User: Burying a polar group costs it its water, so how can a nanobody grip a site that mixes charged, polar and hydrophobic side chains? The target is WD repeat-containing protein 55 (WDR55) from Arabidopsis thaliana.

Target: MEIDLGANAFGIDFHPSTNLVAAGLIDGHLHLYRYDSDSSLVRERKVRAHKESCRAVRFIDDGQRIVTASADCSILATDVETGAQVAHLENAHEDAVNTLINVTETTIASGDDKGCVKIWDTRQRSCSHEFNAHEDYISGMTFASDSMKLVVTSGDGTLSVCNLRTSKVQSQSEFSEDELLSVVIMKNGRKVICGTQNGTLLLYSWGFFKDCSDRFVDLAPNSVDALLKLDEDRLITGCDNGIISLVGILPNRIIQPIGSHDYPIEDLALSHDKKFLGSTAHDSMLKLWNLEEILEGSNVNSGNASGAAEDSDSDNDGMDLDNDPSKSSKGSKRKTKSKANTLNATNNFFADL

Starting nanobody: DVQLVESGGGLVQPGGSLRLSCAASGFTFSRYYVGWFRQAPGKEREFIGRISYSGGSTYYAVSEKGRFTISRDNSKNTLYLQMNSLRPEDTAVYYCAAQKRYFSGYTYEYDYWGQGTLVTVSS

Predicted structure:
Amino acid sequence: MEIDLGANAFGIDFHPSTNLVAAGLIDGHLHLYRYDSDSSLVRERKVRAHKESCRAVRFIDDGQRIVTASADCSILATDVETGAQVAHLENAHEDAVNTLINVTETTIASGDDKGCVKIWDTRQRSCSHEFNAHEDYISGMTFASDSMKLVVTSGDGTLSVCNLRTSKVQSQSEFSEDELLSVVIMKNGRKVICGTQNGTLLLYSWGFFKDCSDRFVDLAPNSVDALLKLDEDRLITGCDNGIISLVGILPNRIIQPIGSHDYPIEDLALSHDKKFLGSTAHDSMLKLWNLEEILEGSNVNSGNASGAAEDSDSDNDGMDLDNDPSKSSKGSKRKTKSKANTLNATNNFFADL
Amino acid sequence: DVQLVESGGGLVQPGGSLRLSCAASGFTFSRYYVGWFRQAPGKEREFIGRISYSGGSTYYAVSEKGRFTISRDNSKNTLYLQMNSLRPEDTAVYYCAAQKRYFSGYTYEYDYWGQGTLVTVSS
Repeated sequence: MEIDLGANAFGIDFHPSTNLVAAGLIDGHLHLYRYDSDSSLVRERKVRAHKESCRAVRFIDDGQRIVTASADCSILATDVETGAQVAHLENAHEDAVNTLINVTETTIASGDDKGCVKIWDTRQRSCSHEFNAHEDYISGMTFASDSMKLVVTSGDGTLSVCNLRTSKVQSQSEFSEDELLSVVIMKNGRKVICGTQNGTLLLYSWGFFKDCSDRFVDLAPNSVDALLKLDEDRLITGCDNGIISLVGILPNRIIQPIGSHDYPIEDLALSHDKKFLGSTAHDSMLKLWNLEEILEGSNVNSGNASGAAEDSDSDNDGMDLDNDPSKSSKGSKRKTKSKANTLNATNNFFADL
Repeated sequence: DVQLVESGGGLVQPGGSLRLSCAASGFTFSRYYVGWFRQAPGKEREFIGRISYSGGSTYYAVSEKGRFTISRDNSKNTLYLQMNSLRPEDTAVYYCAAQKRYFSGYTYEYDYWGQGTLVTVSS
């Protein structure tokens, strides 16, 4: 199912428990759409959130609020039920804000065009941490909650690991010879996968971030602007040729196409129940793909897609720990086992306001 | 100083072809997305298309699909626009632009701009 947004969307996020999807538009608007299994996709709300492009969007507080970030350097919170502005962090960054993620119930992370990463305490409305590891725009972020580490990718061609407990940049990769555009954590926290401008996926072993451990080069030479974890063995790629693919990791292979736009993919997201994939592109379209139907068509051959089962136990973690001196602080607890980014429960960013 | 200098504009008959060039200096050209825009008199600046760092990926506006080809030569710090089957409505000032980040079709997302070269399609 699909709808014309009237302008290109930069960011998309699904409500954590209901059939709502939010889109942040290049004209600064925030749109909220309701969908159902009968292929109905209806705009429920339109909010003029920002003066310039709305580059990122995230549901927080169990879906009661939406946080948006903009090229106007601000971060805004909007009440989902009323559409009213709840909080506004004008000049949150000195430069355009490109990315947002949920970190904890009371914190969010934001990244800007010049490489600054900030962590915000929603109760105090203040920046609790600032990391300046990068020399170019922040392109993607993902959070390892068991170790309290933020993995950050940048157009400077490096990946950094920011330790929220110590407030320090713990690791930074060497230059990968290309821009890093997207990032996910997979294999029960053992691998970090980055999409690049030239279409290669770079695989980093957790704790061994100086250089990648593997490269997947079989994708077309098209930038991988969006990555989305489906499970511990499979991810979804969105490329600037408009193609959306299901990709297996270790073993590395293209499993099947999922869908396409005629224009570059901008963002991808999964619905709360993983039944729908949402995609936005430079065609002003929001498309929802029924993953159950699409992957059901592939299930005739799916017996071979099980690869390394989830129970491949975590003995690879030992190598990651041994070779990274920055990992010697092992007090950081459990590995993240859940799919973190799109399935995280609501952060209470503005609940404490 | 950063410069983008367009050339190759001029008068061409309908149905003709023209190749525009954009010479870049003062920045690391091979690390920028580069693209073409145009502005007809009295109209807003319109996106034509862009090309990735290596030239491995190109994107075109729907209206320009199939008639225009963007290419780059990183060894010469030069961006090209090959325009075929030109029409009077293609008359405009053509601009090259460079963006450090991944593609956006909106003018305020580009870091550097050329001064433009005029293309006139008329009999």

Advisor: It has to replace that water with suitable partners while matching the surface's shape. All structures and binding changes here are computed predictions, not laboratory measurements. Mutations are made in the nanobody, each time on the best design so far, called the template.

User: What does Y53L do in CDR2?

Advisor: The starting nanobody has no reliable placement on the target, so Tyr53 has no assignable partners. Swapping its ring for leucine is predicted to be neutral, and the placement stays uncertain.

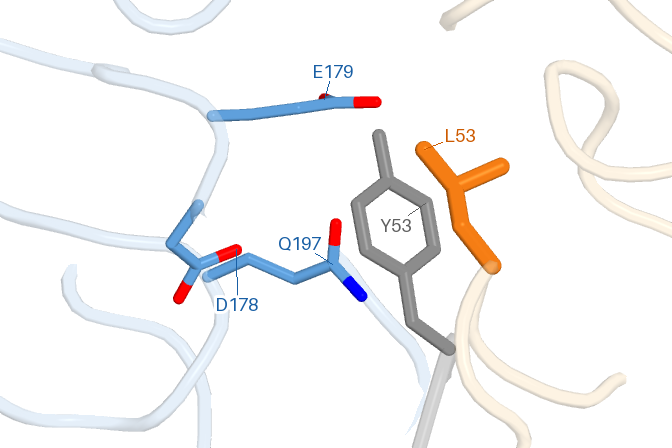
Y53L with target Asp178, Glu179 and Gln197; close-ups show old side chains in gray, new ones in orange and target residues in blue. In every panel, a dashed line is a polar contact in that particular model; the description keeps to bonds found in a majority of the models.

User: And R50A in CDR2 with Y110F in CDR3?

Advisor: Neither original residue has known contacts. Removing a charge and a hydroxyl is predicted to leave binding equally poor.

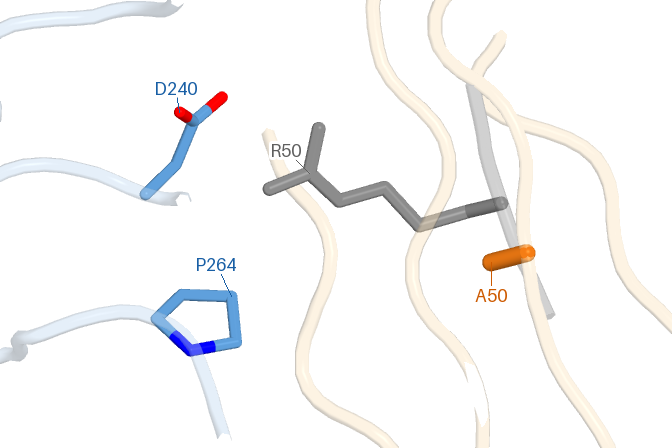
R50A with target Asp240 and Pro264.

User: What if R50A accompanies S30K in CDR1?

Advisor: Ser30 cannot be placed either. This pair, which moves a positive charge between loops, is predicted to be neutral.

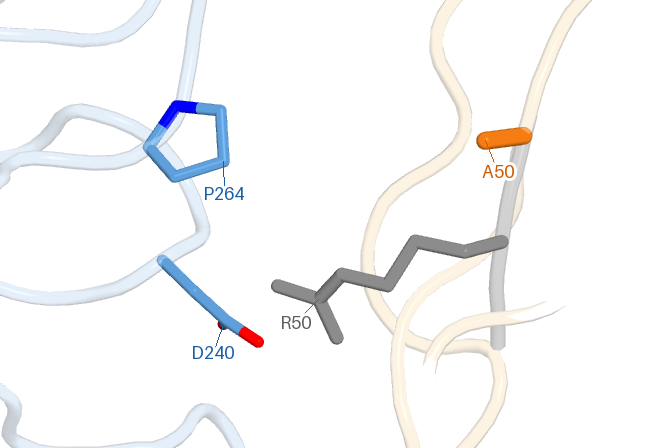
R50A, shown with target Asp240 and Pro264.

User: How about R50K with Y102H in CDR3?

Advisor: The partners of Arg50 and Tyr102 are undefined. No change in binding is predicted, so the starting sequence remains the template.

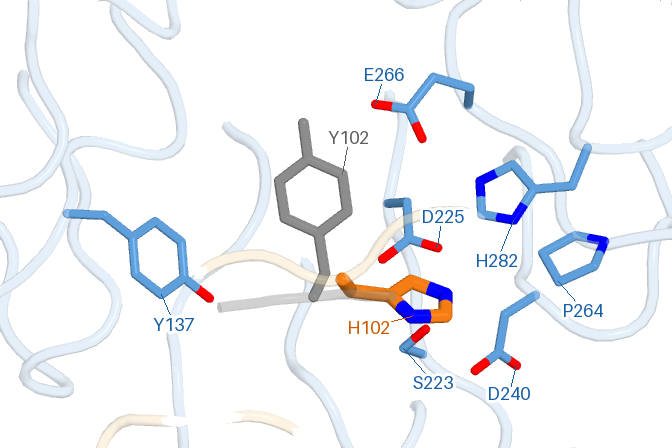
Y102H with target Tyr137, Asp225 and Glu266.

User: What about R50A with Y53R?

Advisor: Again there are no trustworthy contacts to start from. The pair is predicted to boost binding and becomes the template, though its docking remains unsettled. Arginine might suit the site's acidic residues, but neither mutation is tested alone.

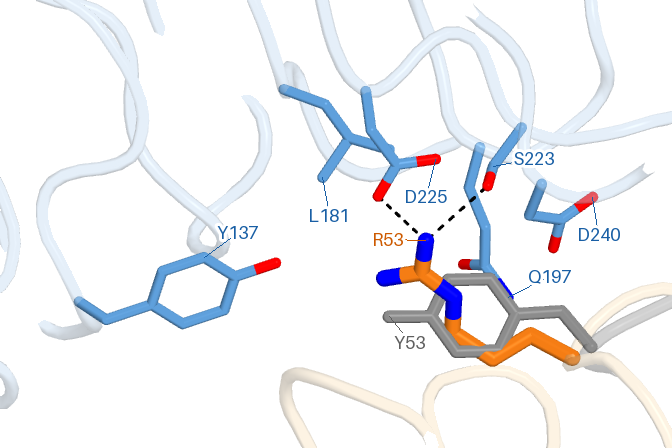
Y53R, with the old binder laid onto the new pose, and target Gln197, Asp225 and Asp240.

User: What follows from R53Y with Q99G in CDR3?

Advisor: Neither Arg53 nor Gln99 has a dependable partner. The combination is predicted to be deleterious, with no reliable structure to explain why.

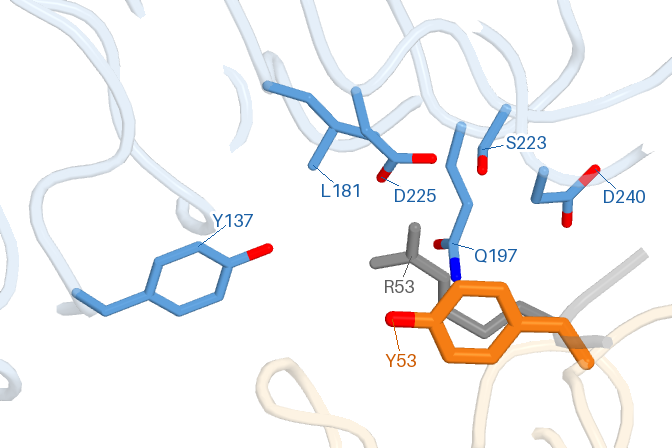
R53Y with target Gln197, Asp225 and Asp240.

User: And R31K in CDR1 with S104I in CDR3?

Advisor: What Arg31 and Ser104 touch is unclear. Together the mutations are predicted to diminish binding, and their effects cannot be separated.

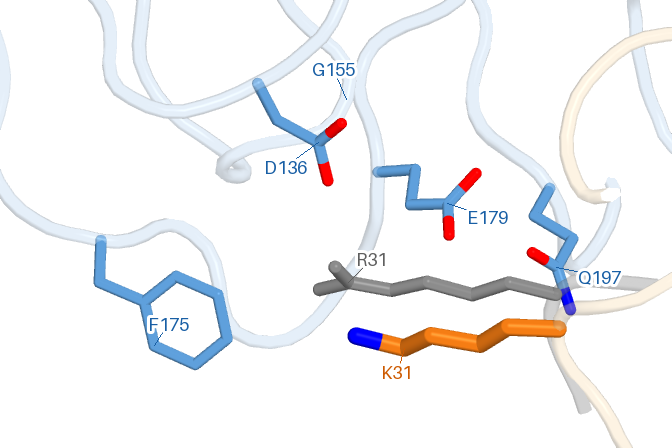
R31K with target Asp136, Phe175 and Glu179.

User: How does R53Y fare with S57R, also in CDR2?

Advisor: Ser57, like Arg53, lacks defined contacts. This design is predicted to be deleterious, hinting that an arginine elsewhere in the loop cannot replace Arg53.

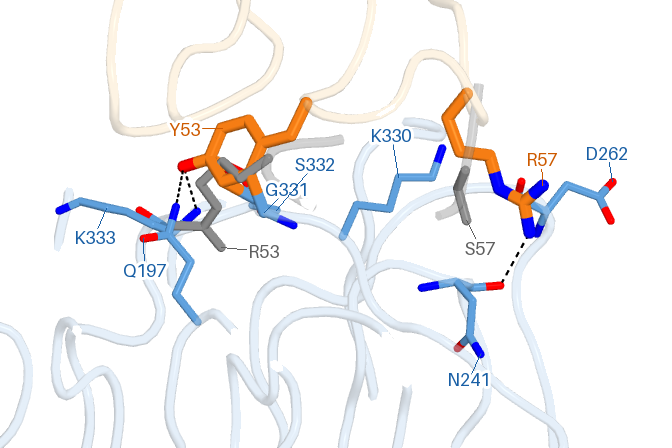
R53Y and S57R with target Gln197, Asn241 and Asp262.

User: And R53Y with S104L?

Advisor: The old contacts are likewise unknown. The pair is predicted to diminish binding. All three designs restoring Tyr53 fall behind, which suggests that the template's arginine helps, although each carries a second mutation.

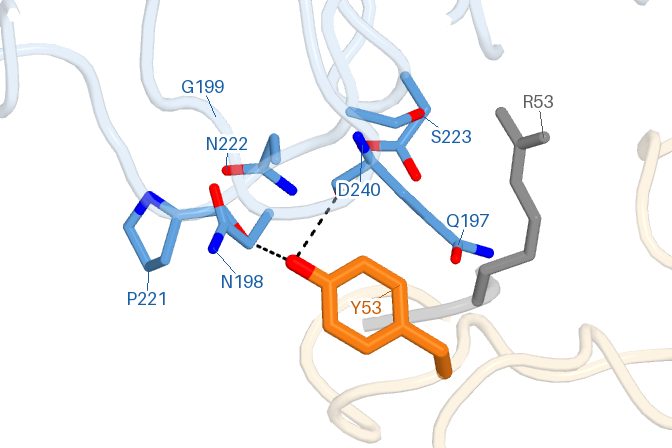
R53Y with target Gln197, Pro221 and Asp240.

User: What about S54T in CDR2 with S104I and E109Y in CDR3?

Advisor: None of the three starts with an assignable partner. The set is predicted to boost binding greatly and becomes the template, now with a well-defined placement. Thr54 rests against target Pro221 and hydrogen-bonds to its backbone, Ile104 meets target Tyr263, and Tyr109 lies against target Ile26. Added hydrophobic contact plausibly helps, but no single mutation can take the credit.

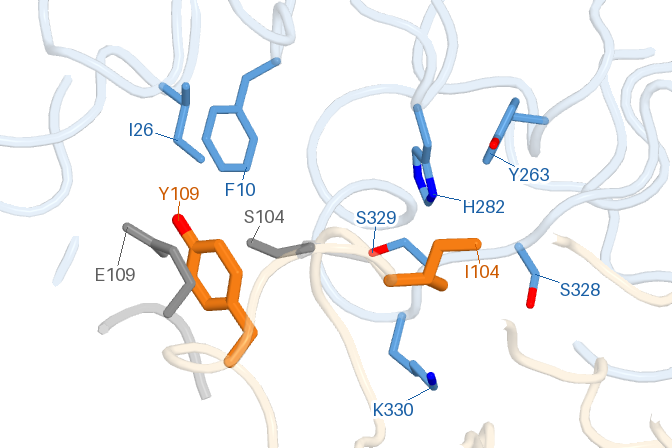
S104I and E109Y with target Ile26, Tyr263 and His282.

User: What happens with Y33A, I51S, F103T and Y106Q?

Advisor: In CDR1, Tyr33 hydrogen-bonds to target Ser223 and Asp240, while Ile51 in CDR2 has no consistent contact. In CDR3, Phe103 nestles among target Asn8, Phe10, Ile26, Glu266 and His282, and Tyr106 touches target Asn8 and Ile26. The set is predicted to be strongly deleterious. The defined placement disappears, probably because three interface rings go at once, though losing Ile51 could also disturb the fold.

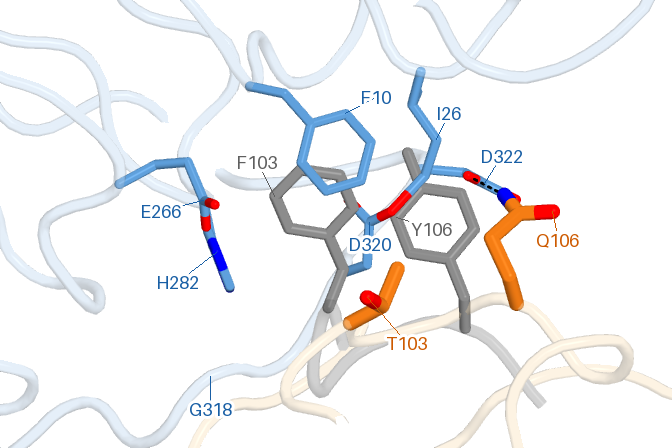
F103T and Y106Q with target Phe10, Ile26, Glu266 and His282.

User: And G35S in CDR1 with K100R, T107P and Y109E in CDR3?

Advisor: Lys100 forms a salt bridge with target Glu179 and Tyr109 touches target Ile26, while Gly35 and Thr107 make no lasting contact. This design is predicted to be beneficial, and all four mutations enter the template.

The nanobody shifts, and Arg100 bridges target Asp136 and Glu179 while leaning on target Tyr137. Glu109 still touches target Ile26, and Ser35 and Pro107 gain no steady partners. Arginine's broad charged group may explain the gain by reaching both acids, but it is not tested separately.

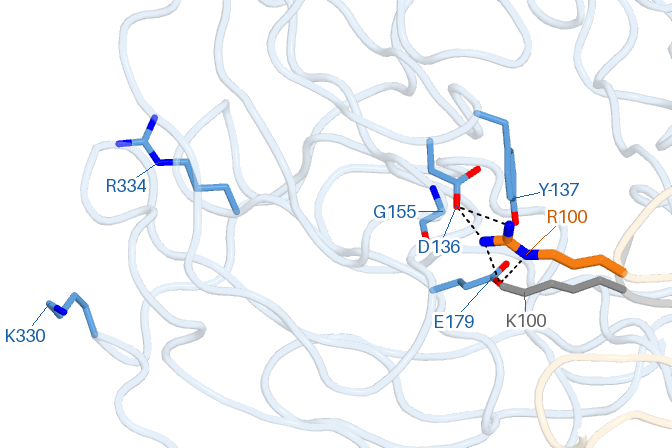
K100R with target Asp136, Tyr137 and Glu179.

User: What does E109F do alone?

Advisor: Glu109 sits against target Ile26. Phenylalanine is predicted to boost binding and is carried forward. It touches the same residue, and a nonpolar ring probably suits that hydrocarbon better than a carboxylate does. The previous design may therefore have improved despite Y109E.

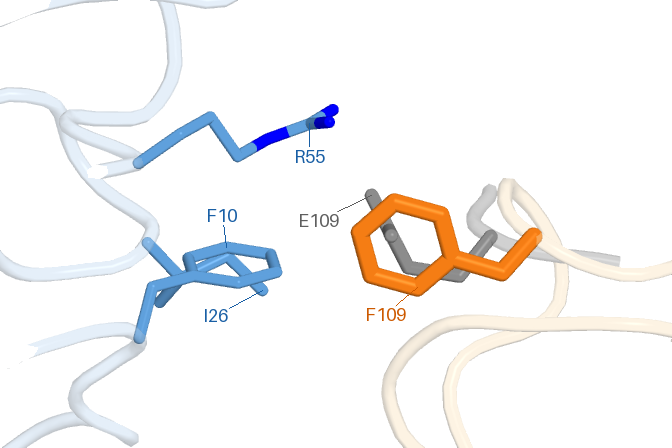
E109F with target Phe10, Ile26 and Arg55.

User: And R101I in CDR3?

Advisor: Arg101 forms a salt bridge with target Asp113 and lies against target Tyr137. The mutation is predicted to diminish binding sharply. Ile101 keeps the tyrosine contact but loses the bridge, so that charge pair appears important. New bridges from Arg53 to target Asp225 and Asp240 do not compensate.

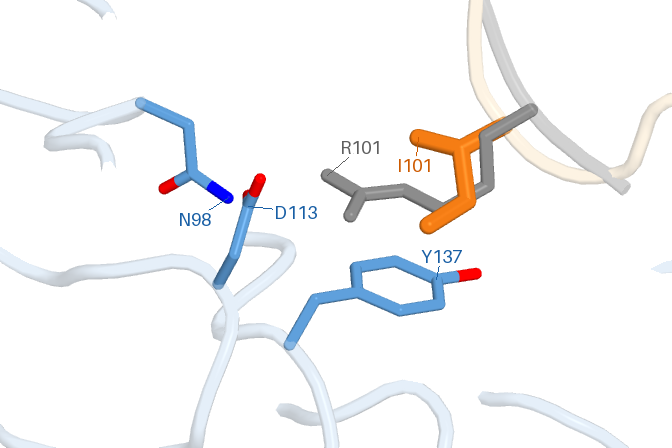
R101I with target Asn98, Asp113 and Tyr137.

User: How about S30K with F109E?

Advisor: The backbone of Ser30 hydrogen-bonds to target Gln197, and Phe109 contacts target Ile26. The predicted effect is deleterious. The nanobody shifts, Lys30 loses that bond and only grazes target Pro325 and Ser328, and Tyr102 loses its hydrogen bond to target Arg55. Glu109 stays beside target Ile26, a poorer match that could itself explain the decline.

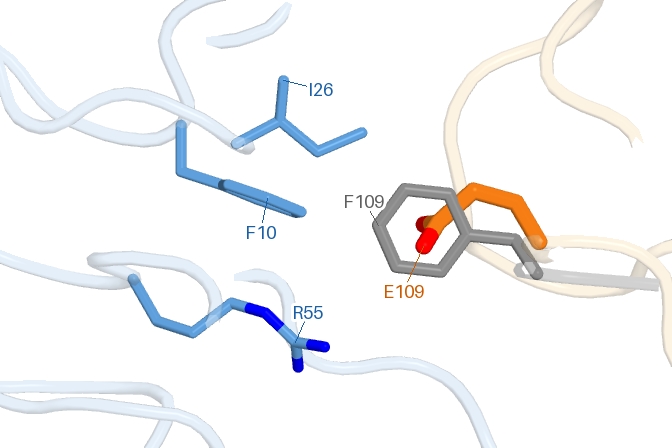
F109E with target Phe10, Ile26 and Arg55.

User: What does F103I do?

Advisor: Phe103 fits among target Asn8, Ala9, Phe10, Ile26, Glu266 and His282. Isoleucine is predicted to diminish binding. It no longer reaches target Ala9 or Glu266, suggesting that this pocket needs a broad ring as well as hydrophobicity.

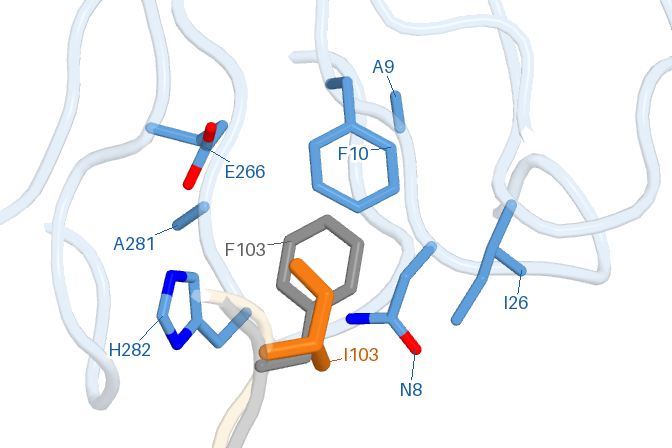
F103I with target Ala9, Phe10, Glu266 and His282.

User: What about R101Y, Y108S and F109E, all in CDR3?

Advisor: Arg101 pairs with target Asp113, Phe109 meets target Ile26, and Tyr108 has no stable target contact. The trio is predicted to be strongly deleterious. In a shifted complex, Glu109 keeps its neighbor and Tyr101 touches target Tyr137, Lys333 and Arg334. As with isoleucine, the salt bridge is gone, which likely contributes.

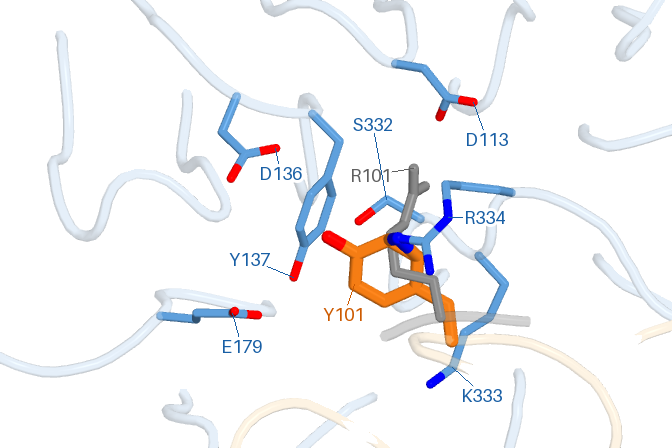
R101Y with target Asp113, Tyr137, Lys333 and Arg334.

User: And G55Y in CDR2 with Y108S and F109E?

Advisor: Of these, only Phe109 consistently touches the target, at Ile26. This design is predicted to diminish binding greatly. Tyr55 reaches target Pro221 and Asn222, while Ser57 loses target Asn241 and Phe103 loses target Ala9. Glu109 probably costs something, but the contacts do not clearly explain so large a drop. Gly55 or Tyr108 might support loop shape.

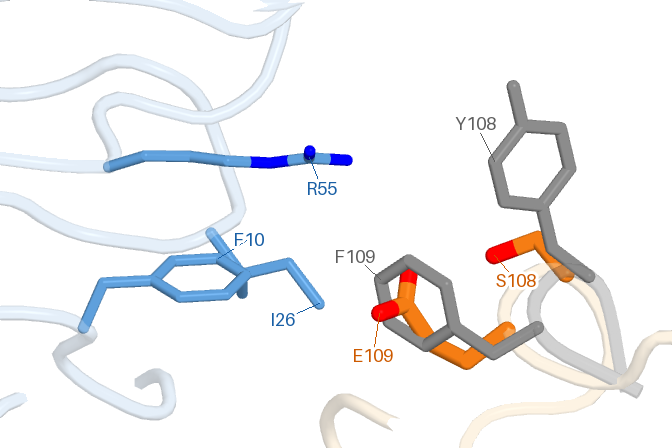
F109E and Y108S with target Phe10, Ile26 and Arg55.

User: Which design is best overall?

Advisor: The template produced by E109F, which is predicted to bind far better than the start. It carries G35S, R50A, Y53R, S54T, K100R, S104I, T107P and E109F.

Its sequence: DVQLVESGGGLVQPGGSLRLSCAASGFTFSRYYVSWFRQAPGKEREFIGAISRTGGSTYYAVSEKGRFTISRDNSKNTLYLQMNSLRPEDTAVYYCAAQRRYFIGYPYFYDYWGQGTLVTVSS

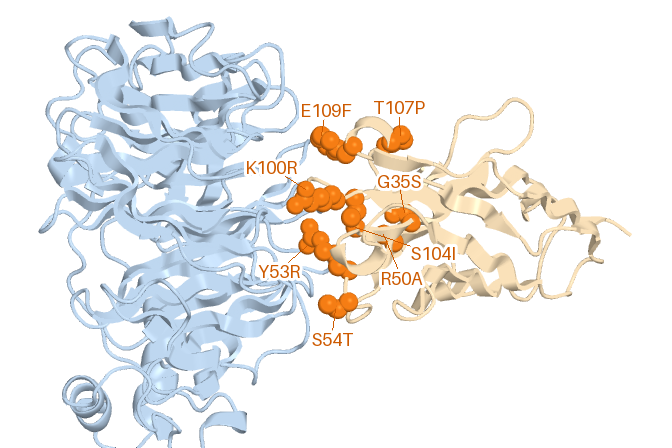
The final complex, with the target pale blue, the binder pale orange and side chains that differ from the start as orange spheres.

User: What does this target want from a binder?

Advisor: The predictions favor a CDR3 that combines positive charges with hydrophobic rings. Arg101 pairs with target Asp113, and Arg100 with target Asp136 and Glu179. Phe103, Tyr106 and Phe109 gather around target Ile26, Tyr102 hydrogen-bonds to target Arg55 and Asp113, and Ile104 meets target Tyr263 and His282. Single mutations support Arg101, Phe103 and Phe109, while the rest is inferred from contacts and grouped changes.

In the other loops, the predictions favor polar partners: Arg31 for target Glu179, Tyr33 and Tyr59 for target Asp240, Arg53 beside target Gln197, and Thr54 for the backbone of target Pro221. They disfavor removing the charge at binder position 101, shrinking Phe103, placing an acid at 109, or stripping several interface rings together.